The target is a protein from Pirellulaceae with eight pentapeptide repeats.

Target sequence: MHSSITMQNSADNMDVVAQDQTFTDCIAEGSHFEGATLTRVTFTRCDLYWASFFMALLADVTFDQCDLRGSDFKDATMRYCRFLNCDIGTDAIGGQTEFGDNDLSTVQFINCRGR

Starting nanobody, numbered sequentially along the chain: QVQLQESGGGLVQAGGSLRLSCAASERSFNTHNMGWFRQGPGKEREFAAAISKDGVRTYYADSVKGRFTISRDNDKNTVYLQMNSLKPDDTAVYYCAALVRTYNSRLNVVIEYAYWGQGTQVTVSS

Structure prediction before any mutation:
Amino acid sequence: MHSSITMQNSADNMDVVAQDQTFTDCIAEGSHFEGATLTRVTFTRCDLYWASFFMALLADVTFDQCDLRGSDFKDATMRYCRFLNCDIGTDAIGGQTEFGDNDLSTVQFINCRGR
Amino acid sequence: QVQLQESGGGLVQAGGSLRLSCAASERSFNTHNMGWFRQGPGKEREFAAAISKDGVRTYYADSVKGRFTISRDNDKNTVYLQMNSLKPDDTAVYYCAALVRTYNSRLNVVIEYAYWGQGTQVTVSS
Repeated sequence: MHSSITMQNSADNMDVVAQDQTFTDCIAEGSHFEGATLTRVTFTRCDLYWASFFMALLADVTFDQCDLRGSDFKDATMRYCRFLNCDIGTDAIGGQTEFGDNDLSTVQFINCRGR
Repeated sequence: QVQLQESGGGLVQAGGSLRLSCAASERSFNTHNMGWFRQGPGKEREFAAAISKDGVRTYYADSVKGRFTISRDNDKNTVYLQMNSLKPDDTAVYYCAALVRTYNSRLNVVIEYAYWGQGTQVTVSS
């Protein structure tokens, strides 16, 4: 582990490398995870509204009970990720969670709004 | 409270262009993600475009993608909708909206409110 993830609104976590971490009840609207490499990271009851994981590498990452409306996962590599009880639907002003052309074959969506 | 006022609507021929503006009265316009919606005759209000508070990320309905461009100027507290290649089906009242989100630390929840403008009429004649 070389970089710490900062869980706050609009936090800059670009290119962070982190593993084996759990974040609970964090408010991190619009946080930047572009290019991040996250392995075995869990976000539980986190506000990640309009957060960006553009071009991130996500391995064994779990989002549990998170608000992910408007989140950007385009061009991310996602392996064995789980979205459990998350909101990935459309927000009141039209923001949408986007996965682009990602390979989602190893990704689970369980009890999520918008999927 | 956020007050939103749309302008720039009017009558335009099919194939033409029009730019809508939405001015916000709130003390910090750049703290809100913004959207444009429209409601055509006999239809429900539908999403057209949205833009992040920093202007970097945008979303478009499929029906307008490639023809409409949302942008914002935070120094002027204004969001814009540039509408090109207009069709009669684009005839509608256009509304801007802001989604204001507030963290209530006592309850550890985010509370959100959507604020809407009064609308501006766009009519596209064939």

All structures and changes in binding described here are computational predictions, not measurements.

What does Leu99Met do in the binder's CDR3? The variant ranks better and becomes the current lead. Leucine lies against target Tyr49, Asp91 and Ile93, whereas methionine meets Ala92 and Ile93. Its flexible chain may fit this nonpolar patch more comfortably, although binder Phe47 loses touch with Ile93.

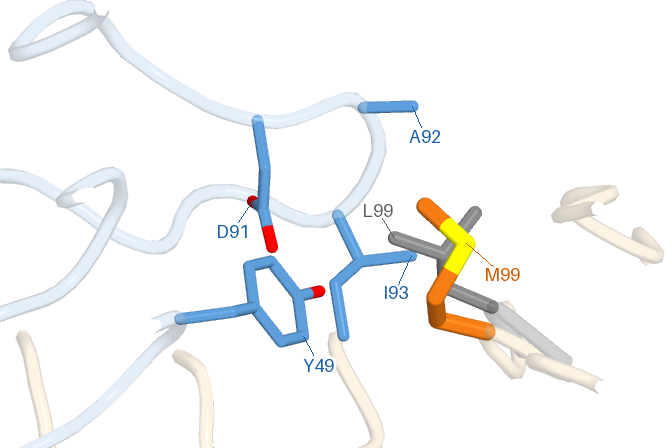
Leu99Met near target Tyr49, Asp91, Ala92 and Ile93, with the old side chain gray, the new one orange and target residues blue. Only one of the repeated predictions is pictured each time, with dashes for its possible hydrogen bonds; some don't hold up in repeat predictions, and the text doesn't count them.

What happens with Lys53Arg and Arg57Pro in CDR2, plus Tyr103Gln in CDR3? Predicted affinity increases, and all three swaps are carried forward. Position 53 trades a salt bridge with target Glu29 for a hydrogen bond to target Ser10, which binder Asp54 now bonds to as well. Pro57 gives up arginine's salt bridge with target Asp72 but rests against that residue and Trp50. Gln103, like tyrosine, touches target Ile27. No single swap can take the credit.

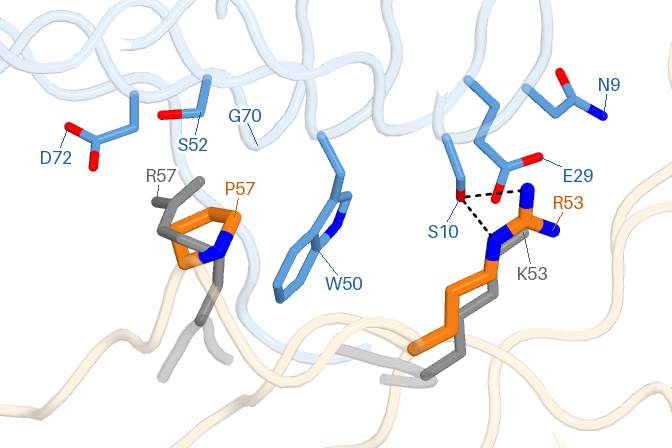
Arg57Pro and Lys53Arg near target Ser10, Glu29, Trp50 and Asp72.

How do Asp54Tyr and Val56Leu in CDR2 fare alongside Ala98Phe in CDR3? They rank far worse, with no reliable binding pose. In the current lead, Asp54 hydrogen-bonds to target Ser10 and His32, Val56 grazes target His32 and Glu34, and Ala98 grazes target Ile93. Every swap adds bulk, so crowding or lost hydrogen bonds could be responsible.

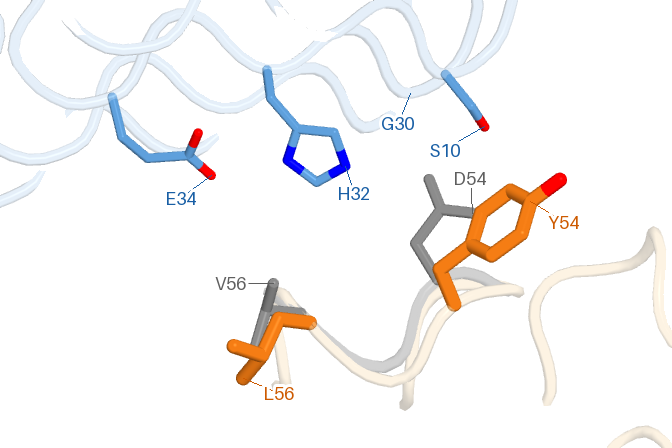
Asp54Tyr and Val56Leu laid onto the earlier pose, near target Ser10, His32 and Glu34.

What if CDR2 takes Arg53Asp, Val56Lys and Tyr59Asp? The predicted effect is strongly negative, and the binder finds no convincing placement. Arg53's bond to target Ser10 goes, as does the Tyr59 ring that lies against target Trp50, Gly70, Gly95 and Glu98. Two new carboxylates may be repelled by this acidic surface, though their effects cannot be separated from that of lysine at the peripheral position 56.

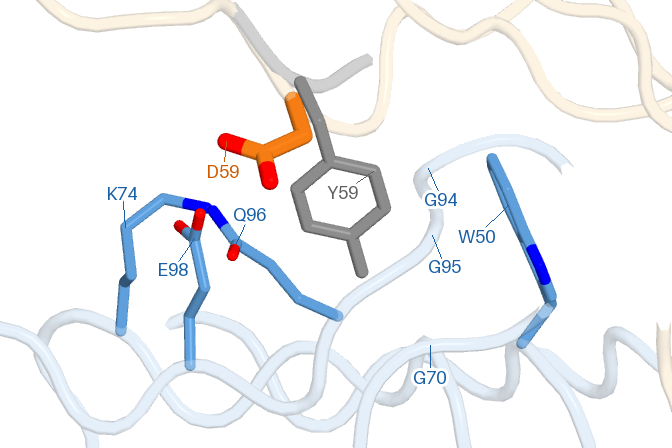
Tyr59Asp laid onto the earlier pose, near target Trp50, Gly70, Gly95 and Glu98.

What about Tyr59Trp alone? This variant ranks far worse. Tryptophan keeps contact with target Trp50, Gly70 and Glu98 and reaches Ser71, Asp72 and Gln96, but loses Gly95 and the hydrogen bond to the Gly70 backbone. The wider reach apparently cannot replace tyrosine's fit and polar anchoring.

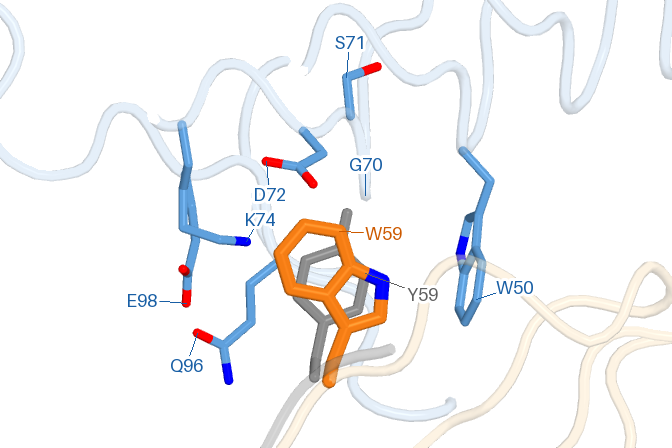
Tyr59Trp near target Trp50, Gly70, Ser71, Asp72, Gln96 and Glu98.

How does the binder respond to Ser52Ile in CDR2? The swap is predicted to be very harmful, leaving no dependable pose. Serine sits directly against target Trp50. Although isoleucine often pairs well with aromatic rings, there may be too little room here for its branched side chain.

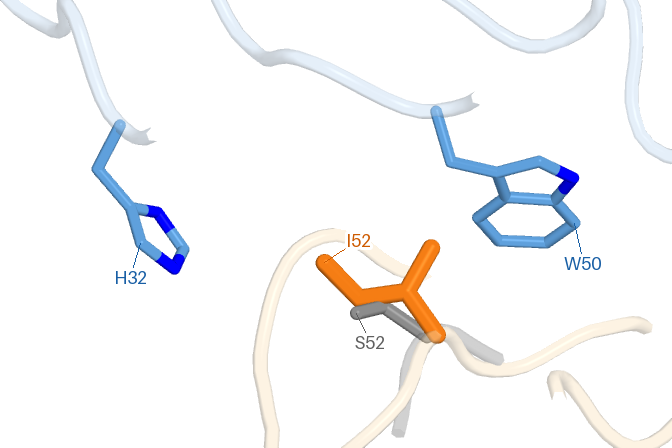
Ser52Ile laid onto the earlier pose, near target His32 and Trp50.

What follows from Ile51Leu, one position earlier? Predicted affinity decreases sharply. Isoleucine only brushes target Trp50, while leucine makes no consistent target contact and the pose moves. So faint a contact does not explain the loss, and Ile51 may instead help hold CDR2 in shape.

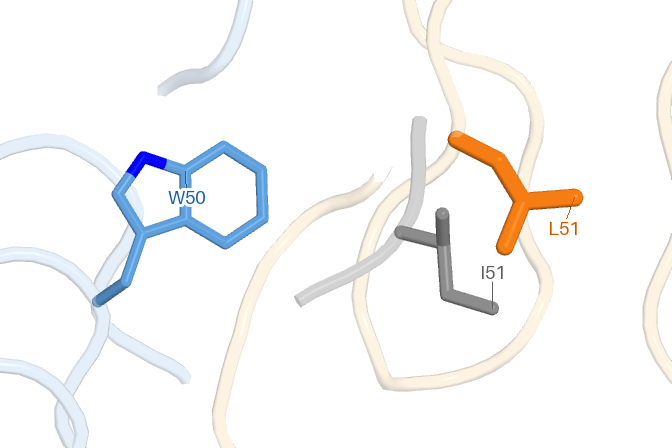
Ile51Leu near target Trp50.

What does Ala114Leu do in CDR3? The predicted effect is positive, and this variant takes over as the current lead. Alanine hardly reaches target Ala92 and Ile93, but leucine settles against both, plausibly burying more nonpolar surface. Binder Tyr59 also gains contact with target Gln96, including a hydrogen bond to its backbone.

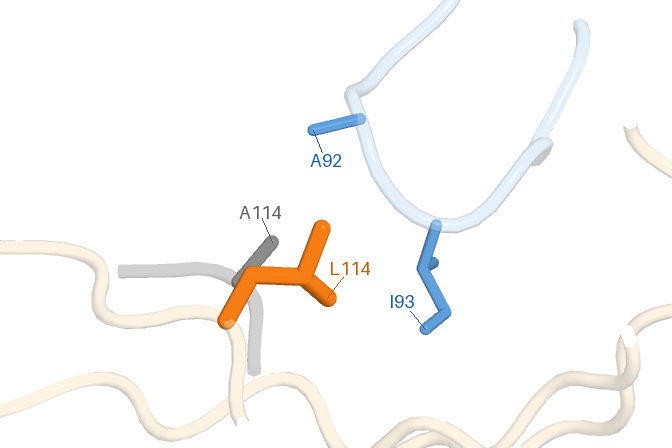
Ala114Leu near target Ala92 and Ile93.

How does Arg101Met fare in the same loop? It ranks far worse, and no trustworthy pose emerges. Arginine lies against target Tyr49 and Glu29 and forms salt bridges with Glu29, Asp47 and Asp67. A neutral methionine removes the like-charge pairing with nearby target Arg69, but leaving that acidic cluster without its partner probably costs much more.

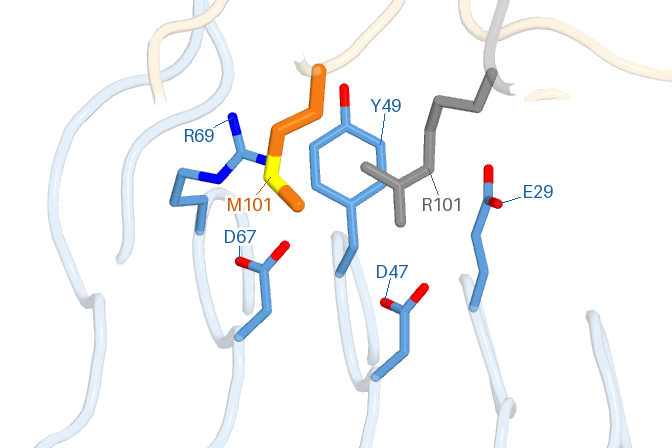
Arg101Met laid onto the earlier pose, near target Glu29, Asp47, Tyr49, Asp67 and Arg69.

What comes of Met34Val in CDR1? It is predicted to be harmless, ranking about level with the current lead, and is not adopted. Both side chains only skim target Ile93, which suggests a minor role at the interface. Binder Phe47, touching Ile93 again in the current lead, loses that contact with little apparent cost.

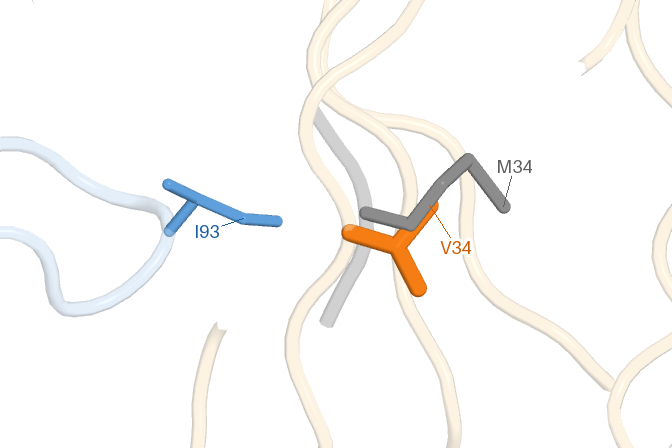
Met34Val near target Ile93.

And Leu114Met in CDR3? Predicted affinity is essentially unchanged, so leucine stays. Methionine covers the same target residues, Ala92 and Ile93. This spot seems to reward a medium-sized hydrophobic side chain without demanding one exact shape.

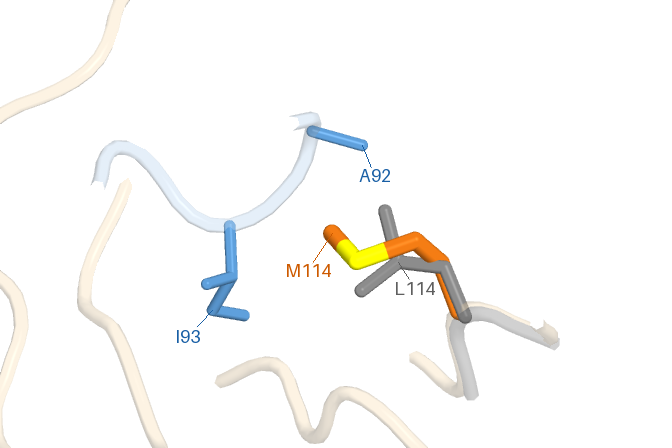
Leu114Met near target Ala92 and Ile93.

What happens with Arg53Trp in CDR2? The predicted effect is heavily negative, with no credible pose. In the current lead, arginine both hydrogen-bonds to target Ser10 and forms a salt bridge with Glu29. Tryptophan is uncharged and rigid, and probably suits this polar site poorly.

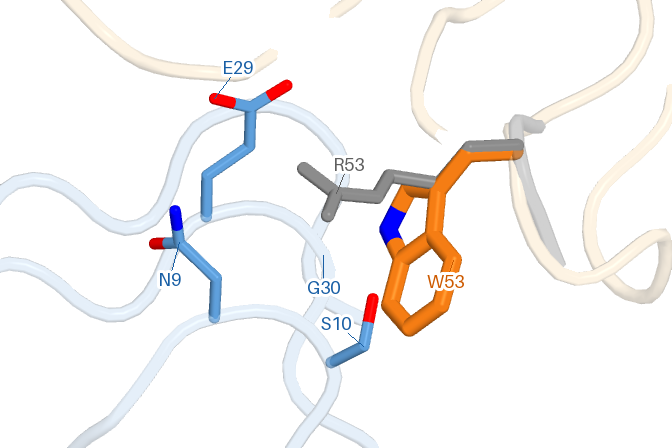
Arg53Trp laid onto the earlier pose, near target Asn9, Ser10, Glu29 and Gly30.

How does Met99Ser turn out in CDR3? The variant ranks far worse and cannot be placed reliably on the target. Methionine covers target Ala92 and Ile93, and a short, polar serine would probably leave a gap there. The poses seen with both leucine and methionine point to a need for hydrophobic bulk.

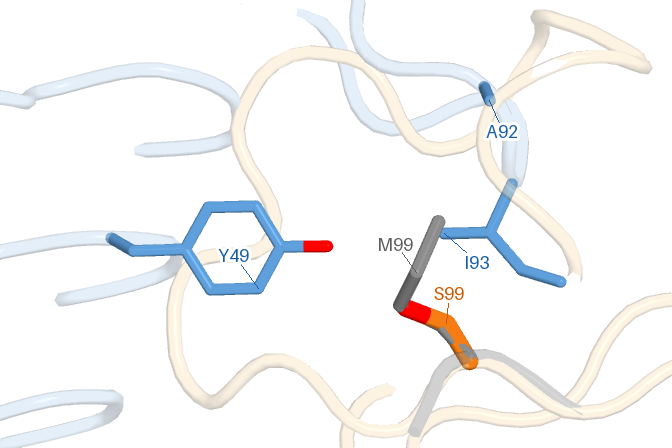
Met99Ser laid onto the earlier pose, near target Tyr49, Ala92 and Ile93.

What does Tyr59Phe do in CDR2? Predicted affinity decreases steeply. Tyrosine hydrogen-bonds to the backbone of target Gly70 and Gln96 and touches Trp50, Gly95 and Glu98, while phenylalanine holds no lasting target contact. Binder Pro57 also loses target Asp72, and binder Met99 loses target Ala92. Only a hydroxyl has been removed, so that group probably anchors the ring, a reading that also fits the tryptophan and aspartate variants.

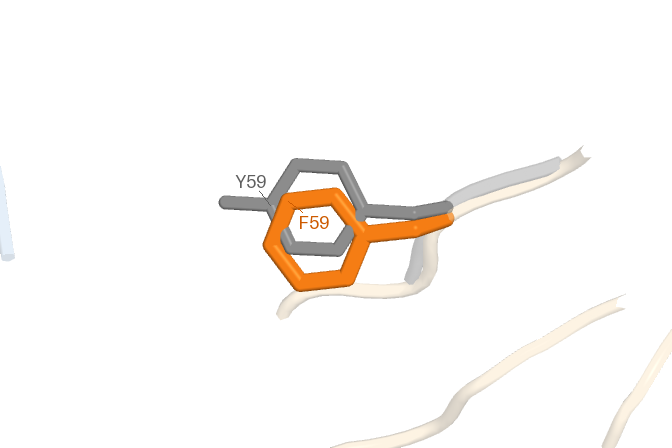
Tyr59Phe with the old binder laid onto the new pose and no target residues drawn.

What if CDR2 carries Ile51Phe, Arg53Met and Asp54Ser? Together they are predicted to be very harmful, and the current lead stands. Phe51, like isoleucine, scarcely meets target Trp50. Met53 touches target Glu29 but forms neither the salt bridge nor the bond to Ser10. Ser54 stays against target His32 but lacks aspartate's hydrogen bonds to it and to Ser10. Losing this polar network is a likely cause, though the larger residue at 51 may also disturb the loop.

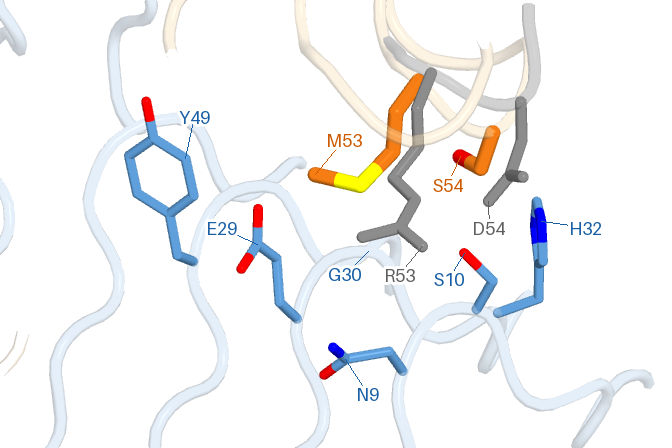
Asp54Ser and Arg53Met near target Ser10, Glu29 and His32.

The best design overall carries Lys53Arg, Arg57Pro, Leu99Met, Tyr103Gln and Ala114Leu. It ranks far better than the starting nanobody, and its interface is predicted with confidence.

Final sequence: QVQLQESGGGLVQAGGSLRLSCAASERSFNTHNMGWFRQGPGKEREFAAAISRDGVPTYYADSVKGRFTISRDNDKNTVYLQMNSLKPDDTAVYYCAAMVRTQNSRLNVVIEYLYWGQGTQVTVSS

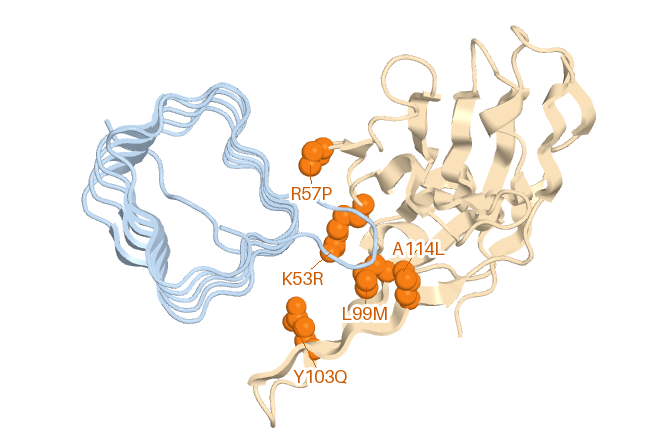
The whole final complex, with the target pale blue, the binder pale orange and side chains that differ from the start as orange spheres.

The predictions favor a binder that combines hydrophobic cover with well-placed polar groups. Target Ala92 and Ile93 call for medium-sized nonpolar side chains: methionine at binder position 99 and leucine or methionine at 114, with framework Phe37 and Phe47 also meeting Ile93. Target Trp50 is surrounded by compact binder residues, Asn33, Ala50, Ser52 and Pro57, together with Tyr59, whose hydroxyl appears crucial for holding the target backbone at Gly70 and Gln96.

For the target's acidic cluster of Glu29, Asp47 and Asp67, the predictions favor arginine at binder position 101, with binder Glu112 pairing with the neighboring target Arg69. They also favor binder Arg53 and Asp54 for the polar site around target Ser10, Glu29 and His32, although Asp54 is only ever changed alongside other residues. They disfavor removing the positive charge at binder position 53 or 101, replacing Tyr59 even with another aromatic, adding bulk at 52, putting a small polar residue at 99, and altering Ile51, however little it touches the target.